# A nanobody around a lysine of gamma-glutamylcyclotransferase

A lysine on a surface loop of the target, gamma-glutamylcyclotransferase from Hyphomicrobiales, meets all three binding loops (CDRs) of the starting nanobody. Lysine offers several things to hold: a charged tip, a hydrocarbon stalk and a backbone that can hydrogen bond.

Target sequence: MPLYFAYGLNMDPAGMAERCPKAQPLGPARLPRHRFIVTRDGYASVIRDPREEVHGVLWDCSLSDMRVLDKFEELASGLYVKISQPVIVPGGAKRALIYIGRSGDPGRPKPGYMETVIAGAKHFGLPETYVAGLNRFLTKPTLDLKALNQDENAPLPPGPVRGVRPRALAPK

Starting nanobody: QLQLVESGGGLVQAGGSMRLSCAASRNIGKYDMGWHRQAPGKQRELVAKIIVTVTAYADSVKGRFTISRDNTKNTVYLQMNSLKVEDTAVYYCAAQRWGSSPYYWGQGTQVTVSS

Here is the predicted structure of the unmutated complex.
Amino acid sequence: MPLYFAYGLNMDPAGMAERCPKAQPLGPARLPRHRFIVTRDGYASVIRDPREEVHGVLWDCSLSDMRVLDKFEELASGLYVKISQPVIVPGGAKRALIYIGRSGDPGRPKPGYMETVIAGAKHFGLPETYVAGLNRFLTKPTLDLKALNQDENAPLPPGPVRGVRPRALAPK
Amino acid sequence: QLQLVESGGGLVQAGGSMRLSCAASRNIGKYDMGWHRQAPGKQRELVAKIIVTVTAYADSVKGRFTISRDNTKNTVYLQMNSLKVEDTAVYYCAAQRWGSSPYYWGQGTQVTVSS
Repeated sequence: MPLYFAYGLNMDPAGMAERCPKAQPLGPARLPRHRFIVTRDGYASVIRDPREEVHGVLWDCSLSDMRVLDKFEELASGLYVKISQPVIVPGGAKRALIYIGRSGDPGRPKPGYMETVIAGAKHFGLPETYVAGLNRFLTKPTLDLKALNQDENAPLPPGPVRGVRPRALAPK
Repeated sequence: QLQLVESGGGLVQAGGSMRLSCAASRNIGKYDMGWHRQAPGKQRELVAKIIVTVTAYADSVKGRFTISRDNTKNTVYLQMNSLKVEDTAVYYCAAQRWGSSPYYWGQGTQVTVSS
């Protein structure tokens, strides 16, 4: 049964129940000698840092759950890569699968992303000092359609052409 | 590339409800998904957007429309309640990857609200 270490969005229990219905949380875990980052793509990753550690949640996943996670993390496109690393739990070290972003370039989190990560961290009782450190990634304002609309409408993006099937849509 | 196909449009009386669906050809969990609409003679406008778990709505539809998605089915929904004649438009599903990525658009589905 594959073990999976989540340090980002997949610490949210509601999202994991939806994506991976057979997965069972085993509790908090630590990835030593790494630092949590948000990449230019707006999602979490980790990079090697000998002075830091990343806290997360260890999941016991089925093979079907891992196939869903591979698609969700877009292994085929190379958005994330899957590696095996030791993580620390009560009682010692366990090898777990971890998704690491292909880019280490820092960026801003997508709206709502860090709020979901932090809620998951709190739900599983990760150390308060670690959770406080995650707050430094929060951005403001958190949610405003006017701000999102301005980003998408300045200038207006190209729309579908009249009477033509854009992007090779399937026949009706 | 990513293909989007809308369904669920049609004719409905004012005050009625309708649900639009947008089926995607691959996993959409890391895409920003939205619904836009274009009424005759008007510019296309963003109606609802979902980013990660966060949703946002145009003022004109707030409280009446709900965007949601099911990432296991690669599908985005727009539940439209208390429909008004002013909601008559072609509704488009849209996806954007990151930053200044190009949009992927569906073909659109007509929604017509009669009085």

Every structure here, and every verdict on whether binding grows, fades or holds, is computed rather than measured.

That lysine is target K110. Binder D32 forms a salt bridge with it, binder I51 and V52 rest against it, and binder R97 is linked to it by a backbone hydrogen bond. Nearby, binder K30 and R97 pair with target E73 and E74, respectively, while target L143, L145 and L148 provide a hydrophobic patch.

Each mutant carries one or more swaps in the nanobody and is compared with the parent sequence, meaning the best design so far.

## CDR2 and the margins of the site

The first mutant combines K49->N and I51->W in CDR2. In the parent sequence, K49 only grazes target L145, while I51 nestles against target K110, P111 and L148. The pair comes out far behind in the prediction. No reliable bound arrangement emerges, so there are no new contacts to read. Tryptophan may be too bulky for the space isoleucine fills, though either swap could be responsible.

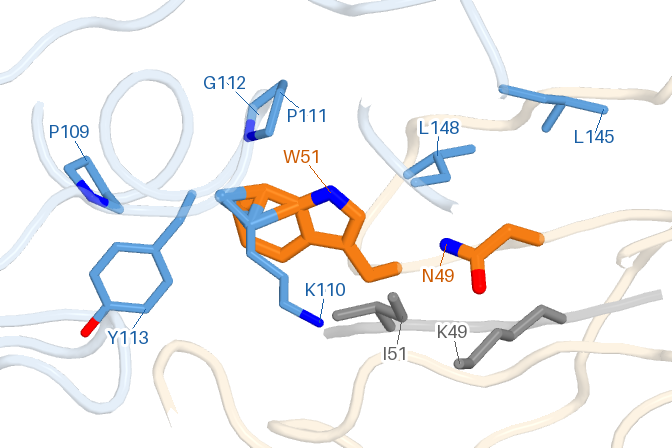
I51->W and K49->N near target K110, P111, L145 and L148, with old side chains in gray, new ones in orange and target residues in blue. The close-ups each come from a single predicted structure, whose polar contacts are dashed; the description keeps to bonds found in a majority of the models.

Next come G29->R in CDR1 and Y104->W in CDR3. G29 brushes target Y43 and F72, and Y104 has no lasting contact with the target. Together they are predicted to diminish binding severely, and the nanobody cannot be placed with confidence. Glycine fits tight spaces and unusual backbone turns, so arginine might crowd or distort CDR1, but its effect is not isolated here.

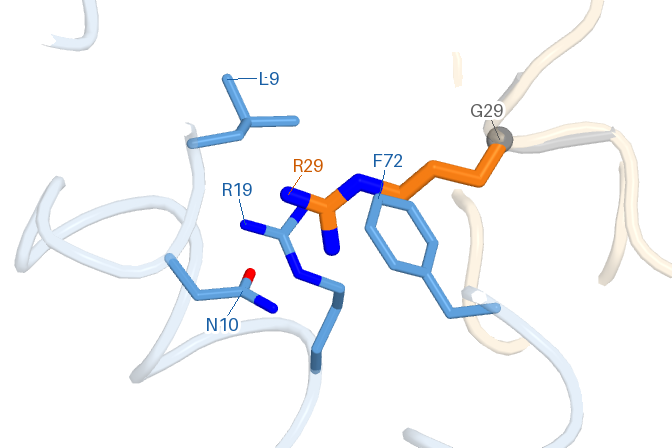
G29->R, laid onto the earlier design's pose, with target L9, N10, R19 and F72.

A56->G removes a CDR2 methyl group that lies against target L143 and L145. This mutant comes out about level in the prediction, and the parent sequence is kept. Glycine only skims those leucines, but the nanobody shifts: binder Y31 gains a hydrogen bond to target E74, and binder I51 trades target L148 for L143. The gains may offset the lost packing.

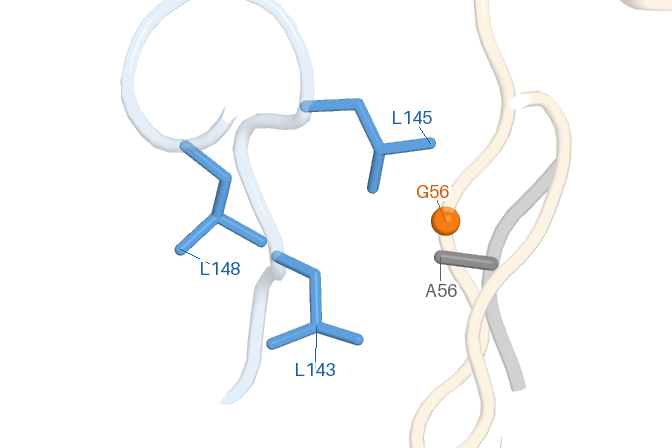
A56->G beside target L143, L145 and L148.

Another mutant replaces two aromatic residues, with Y57->K in CDR2 and W98->I in CDR3. Y57 makes only glancing contact with target L145, as W98 does with target D41 and K110. The prediction puts it behind the parent sequence. It yields no trustworthy pose, and such faint original contacts do not explain the loss.

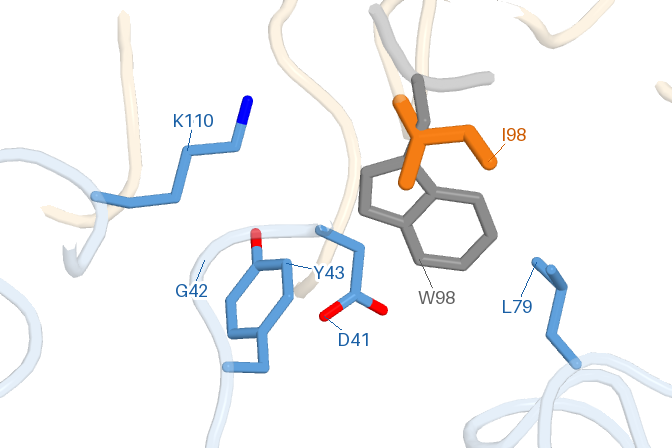
W98->I with target D41, G42, Y43, L79 and K110.

## Around target K110 and E74

V52->Y changes the CDR2 valine that leans on target K110 and Y113. The swap is predicted to boost binding, and this mutant becomes the parent sequence. Tyrosine keeps both contacts, extends to target L9 and G112, and hydrogen bonds to target T116. Its ring probably fills space that valine cannot reach, with a polar tip suited to the threonine.

The pose also shifts. Binder W98 now meets target G42 and hydrogen bonds to the backbone of target R108. Binder K30 moves its backbone hydrogen bond from target Y43 to K110, while binder R97 loses its own bond to that lysine. Some of the benefit may therefore arise away from the swap.

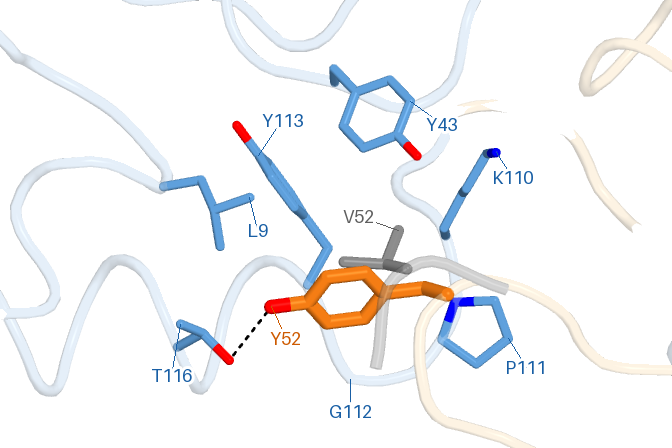
V52->Y among target L9, K110, G112, Y113 and T116.

In CDR3, R97->N replaces the arginine that forms a salt bridge with target E74. The mutant falls far behind in the prediction, with no dependable docking arrangement. Asparagine is short and neutral, which suggests that this position needs arginine's reach, its charge or both.

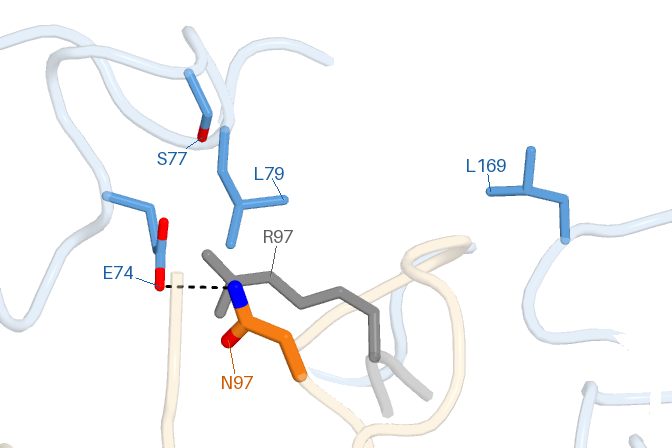
R97->N near target E74, S77 and L79.

I51->D puts an acid in place of the isoleucine tucked against target K110, P111 and L148. This swap is predicted to diminish binding sharply, and no convincing complex forms in the model. A nearby lysine does not guarantee a salt bridge. The surface here probably consists of lysine stalk, proline and leucine, where a carboxylate would give up water for little return.

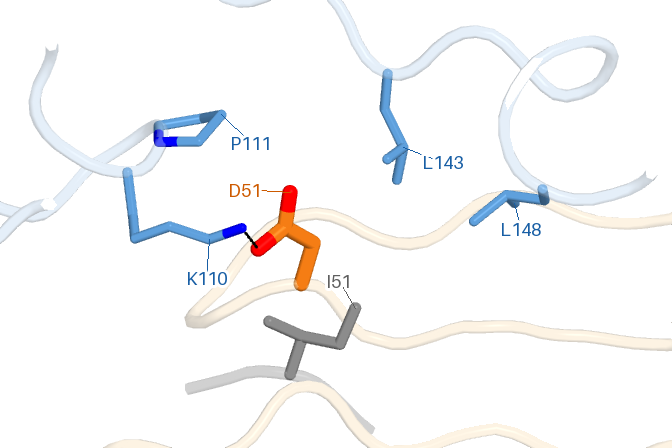
I51->D with target K110, P111, L143 and L148.

## CDR3 between the target's D41 and K110 loops

Y31->L and W98->L are tried together. Y31, in CDR1, lightly touches target E74 and K110. W98 now spreads across target D41, G42 and the stretch from R108 to P111, hydrogen bonding to the R108 backbone. In the prediction, this mutant comes out far behind. Binder L98 holds on to target D41 alone, and binder L31 just grazes target E74. As the pose shifts, binder K30 loses its packing against target E73 and L79 and its backbone bond to target K110. Losing the broad tryptophan ring is a plausible cause, although both swaps may contribute.

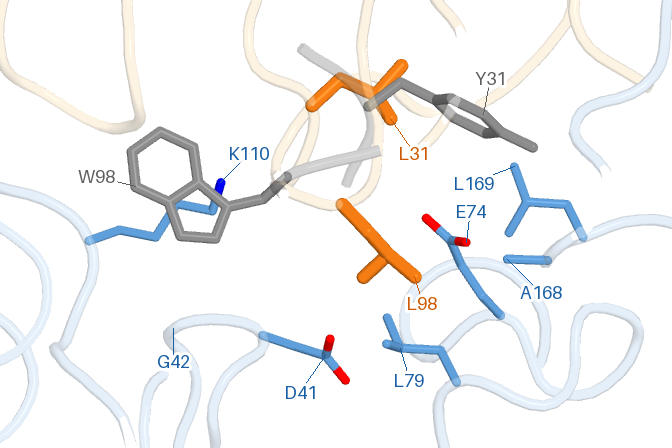
W98->L and Y31->L with target D41, G42, E74 and K110.

W98->S changes only the tryptophan spanning those two target loops. It is predicted to diminish binding. Serine scarcely reaches target D41 and K110, the hydrogen bond to target R108 disappears, and binder K30 loses the same contacts as in the previous mutant. With its flat ring and hydrogen bond donor, tryptophan seems both to grip the target and to steady the pose for CDR1.

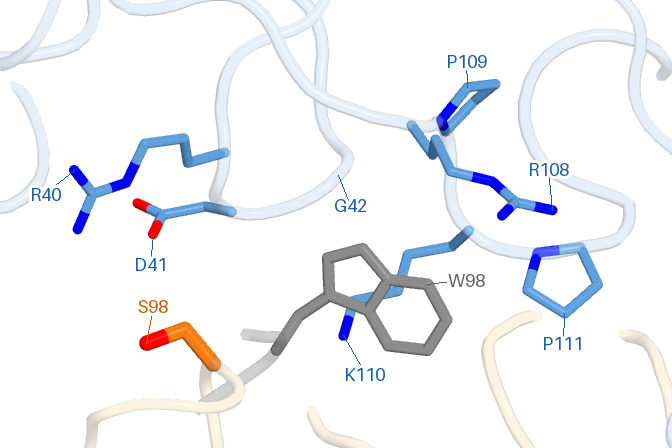
W98->S beside target D41, G42 and R108 through P111.

## The surface beside target P111

The next mutant carries D32->E and I51->Y. D32, in CDR1, supplies the salt bridge to target K110, and I51 sits against target K110, P111 and L148. The combination lands far behind in the prediction, leaving the binding pose uncertain. Glutamate keeps the charge but may misplace it, and tyrosine may overfill position 51. This mutant cannot separate the two explanations.

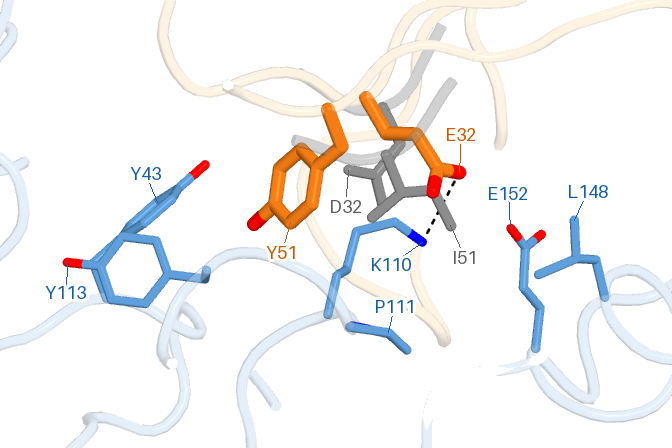
I51->Y and D32->E near target Y43, K110, P111 and L148.

I51->V trims a carbon from the same isoleucine, while Y104->F removes the hydroxyl from a CDR3 residue without a stable target contact. This pair comes out ahead in the prediction, and both swaps enter the parent sequence. V51 stays on target K110 and P111 and exchanges target L148 for L143. In the adjusted pose, binder K49 settles against target L148 and binder V54 against target T142. A smaller hydrophobic residue may let CDR2 seat more comfortably. Binder F104 still has no steady partner on the target, but an indirect contribution remains possible.

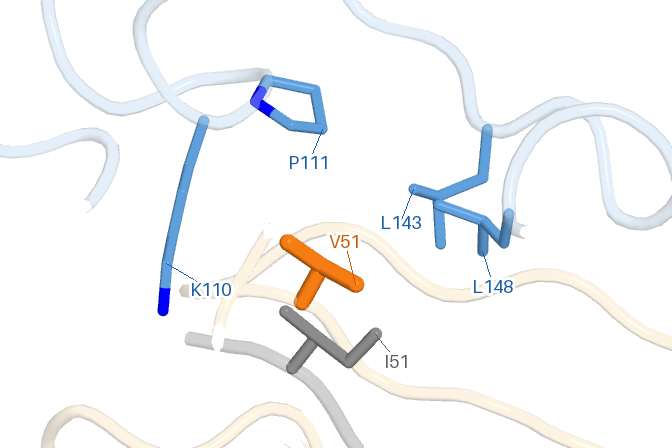
I51->V with target K110, P111, L143 and L148.

V51->E and W98->E introduce two acids. V51 contacts target K110, P111 and L143, while W98 covers target D41, G42, K110 and P111 and bonds to the R108 backbone. The swaps are predicted to diminish binding. Binder E51 retains only target P111. Binder E98 touches target D41 and forms a salt bridge with target R40, while binder K30 loses its packing against target E73, L79 and Y80. The new charge pair apparently cannot repay so much lost packing.

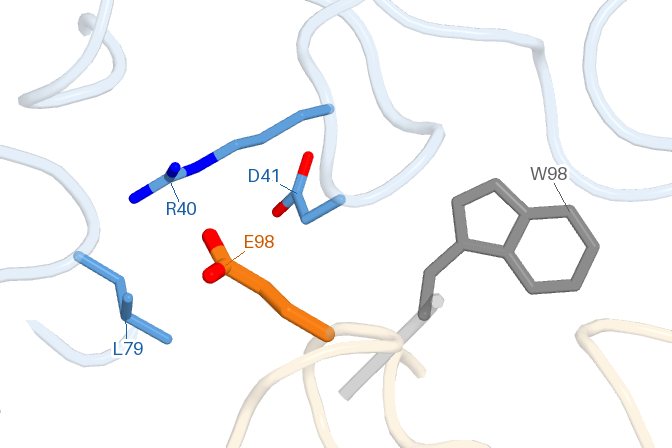
W98->E with target R40, D41 and L79, the old binder laid onto the new pose.

## The polar flanks at target E74 and N149

R97->F replaces an arginine that now both pairs with target E74 and lies along target L79. The prediction places the mutant far behind. Phenylalanine makes only passing contact with target D41, Y43 and K110, and binder K30 again loses packing against target E73, L79 and Y80. Since neither a small polar residue nor a large aromatic one substitutes for arginine, its positive charge is probably important.

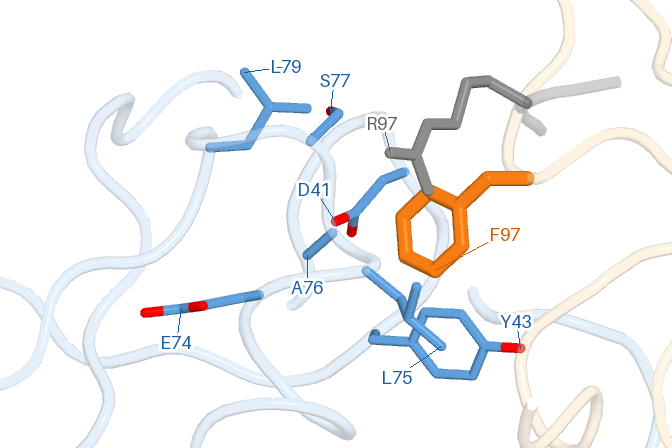
R97->F near target D41, Y43, E74 and L79.

N27->V in CDR1 is paired with Y103->R in CDR3. N27 by now only brushes target K71, F72 and E74, and Y103 just reaches target D151. Together they are predicted to boost binding, so both are carried forward. Binder R103 hydrogen bonds to target N149, while binder V27 remains at the fringe of target K71 and E74. The pose shifts, returning binder V51 from target L143 to L148. A long, positive hydrogen bond donor plausibly suits this polar, acidic stretch of the target, but neither swap is tested alone.

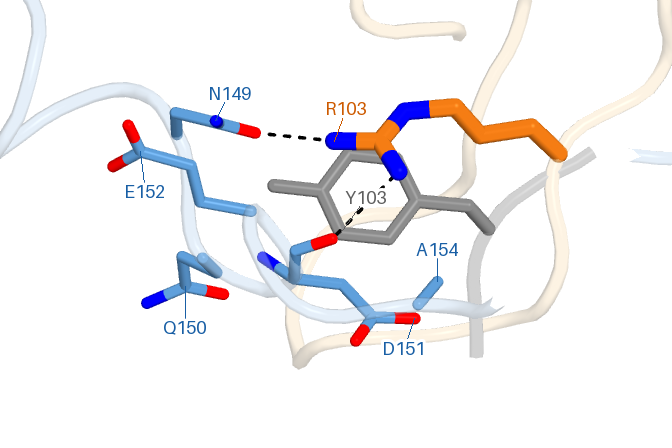
Y103->R beside target N149, Q150, D151 and E152.

## CDR2 against target Y113 and the leucine patch

Y52->L and A56->G both shrink CDR2 side chains. Y52 contacts target L9, K110, G112 and Y113 and hydrogen bonds to target T116, while A56 rests on target D144, L145 and L148. The mutant comes out behind in the prediction. Binder L52 touches target Y43, K110 and Y113 but lacks the hydrogen bond, and binder G56 only skims target L143 and L145. Binder R103 also loses its bond to target N149. Because A56->G alone makes little difference in the starting design, losing tyrosine is the likelier cause, though the parent sequence has since changed.

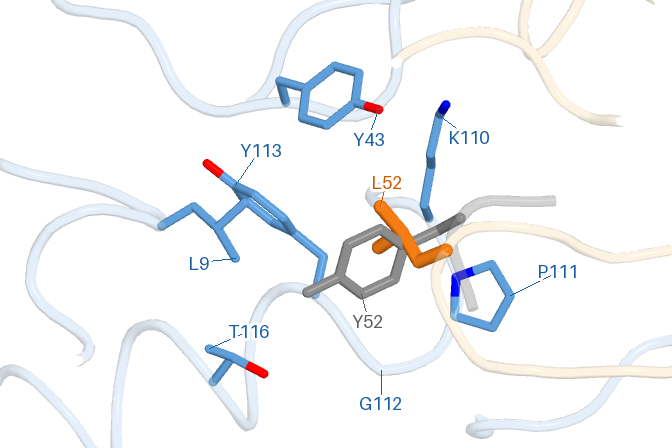
Y52->L among target L9, Y43, K110, Y113 and T116.

## The whole interface

The best design carries N27->V, I51->V, V52->Y, Y103->R and Y104->F. It comes out far ahead of the starting nanobody in the prediction, with a confidently modelled interface.

Final sequence: QLQLVESGGGLVQAGGSMRLSCAASRVIGKYDMGWHRQAPGKQRELVAKIVYTVTAYADSVKGRFTISRDNTKNTVYLQMNSLKVEDTAVYYCAAQRWGSSPRFWGQGTQVTVSS

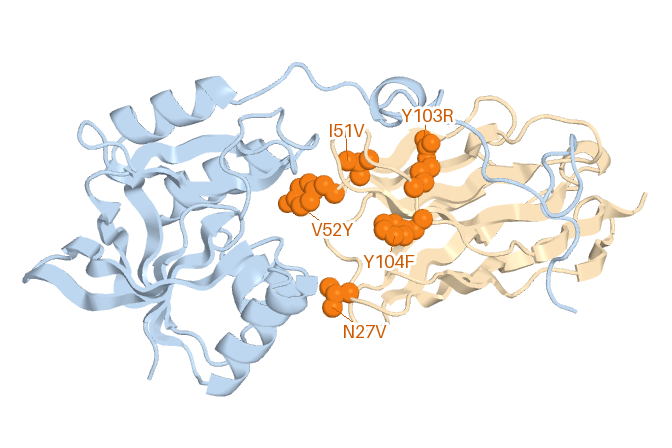
The whole final complex, with the target pale blue, the binder pale orange and side chains that differ from the start as orange spheres.

The predictions favor a binder that surrounds target K110 and its loop. Binder D32 meets the charge, a compact hydrophobic residue at position 51 fits against target P111, tyrosine at 52 reaches target Y113 and T116, and tryptophan at 98 bridges to the target's D41 loop. On one flank, long positive side chains at binder positions 30 and 97 pair with target E73 and E74. On the other, binder L46, V54 and A56 cover the leucine patch, and binder R103 bonds to target N149.

Single swaps support Y52, R97 and W98 most directly, whereas V27, V51, R103 and F104 are supported only in pairs. The predictions argue against an acid at binder position 51, and probably a large ring there too, against neutral replacements for R97, and against giving up the aromatic side chains at 52 and 98.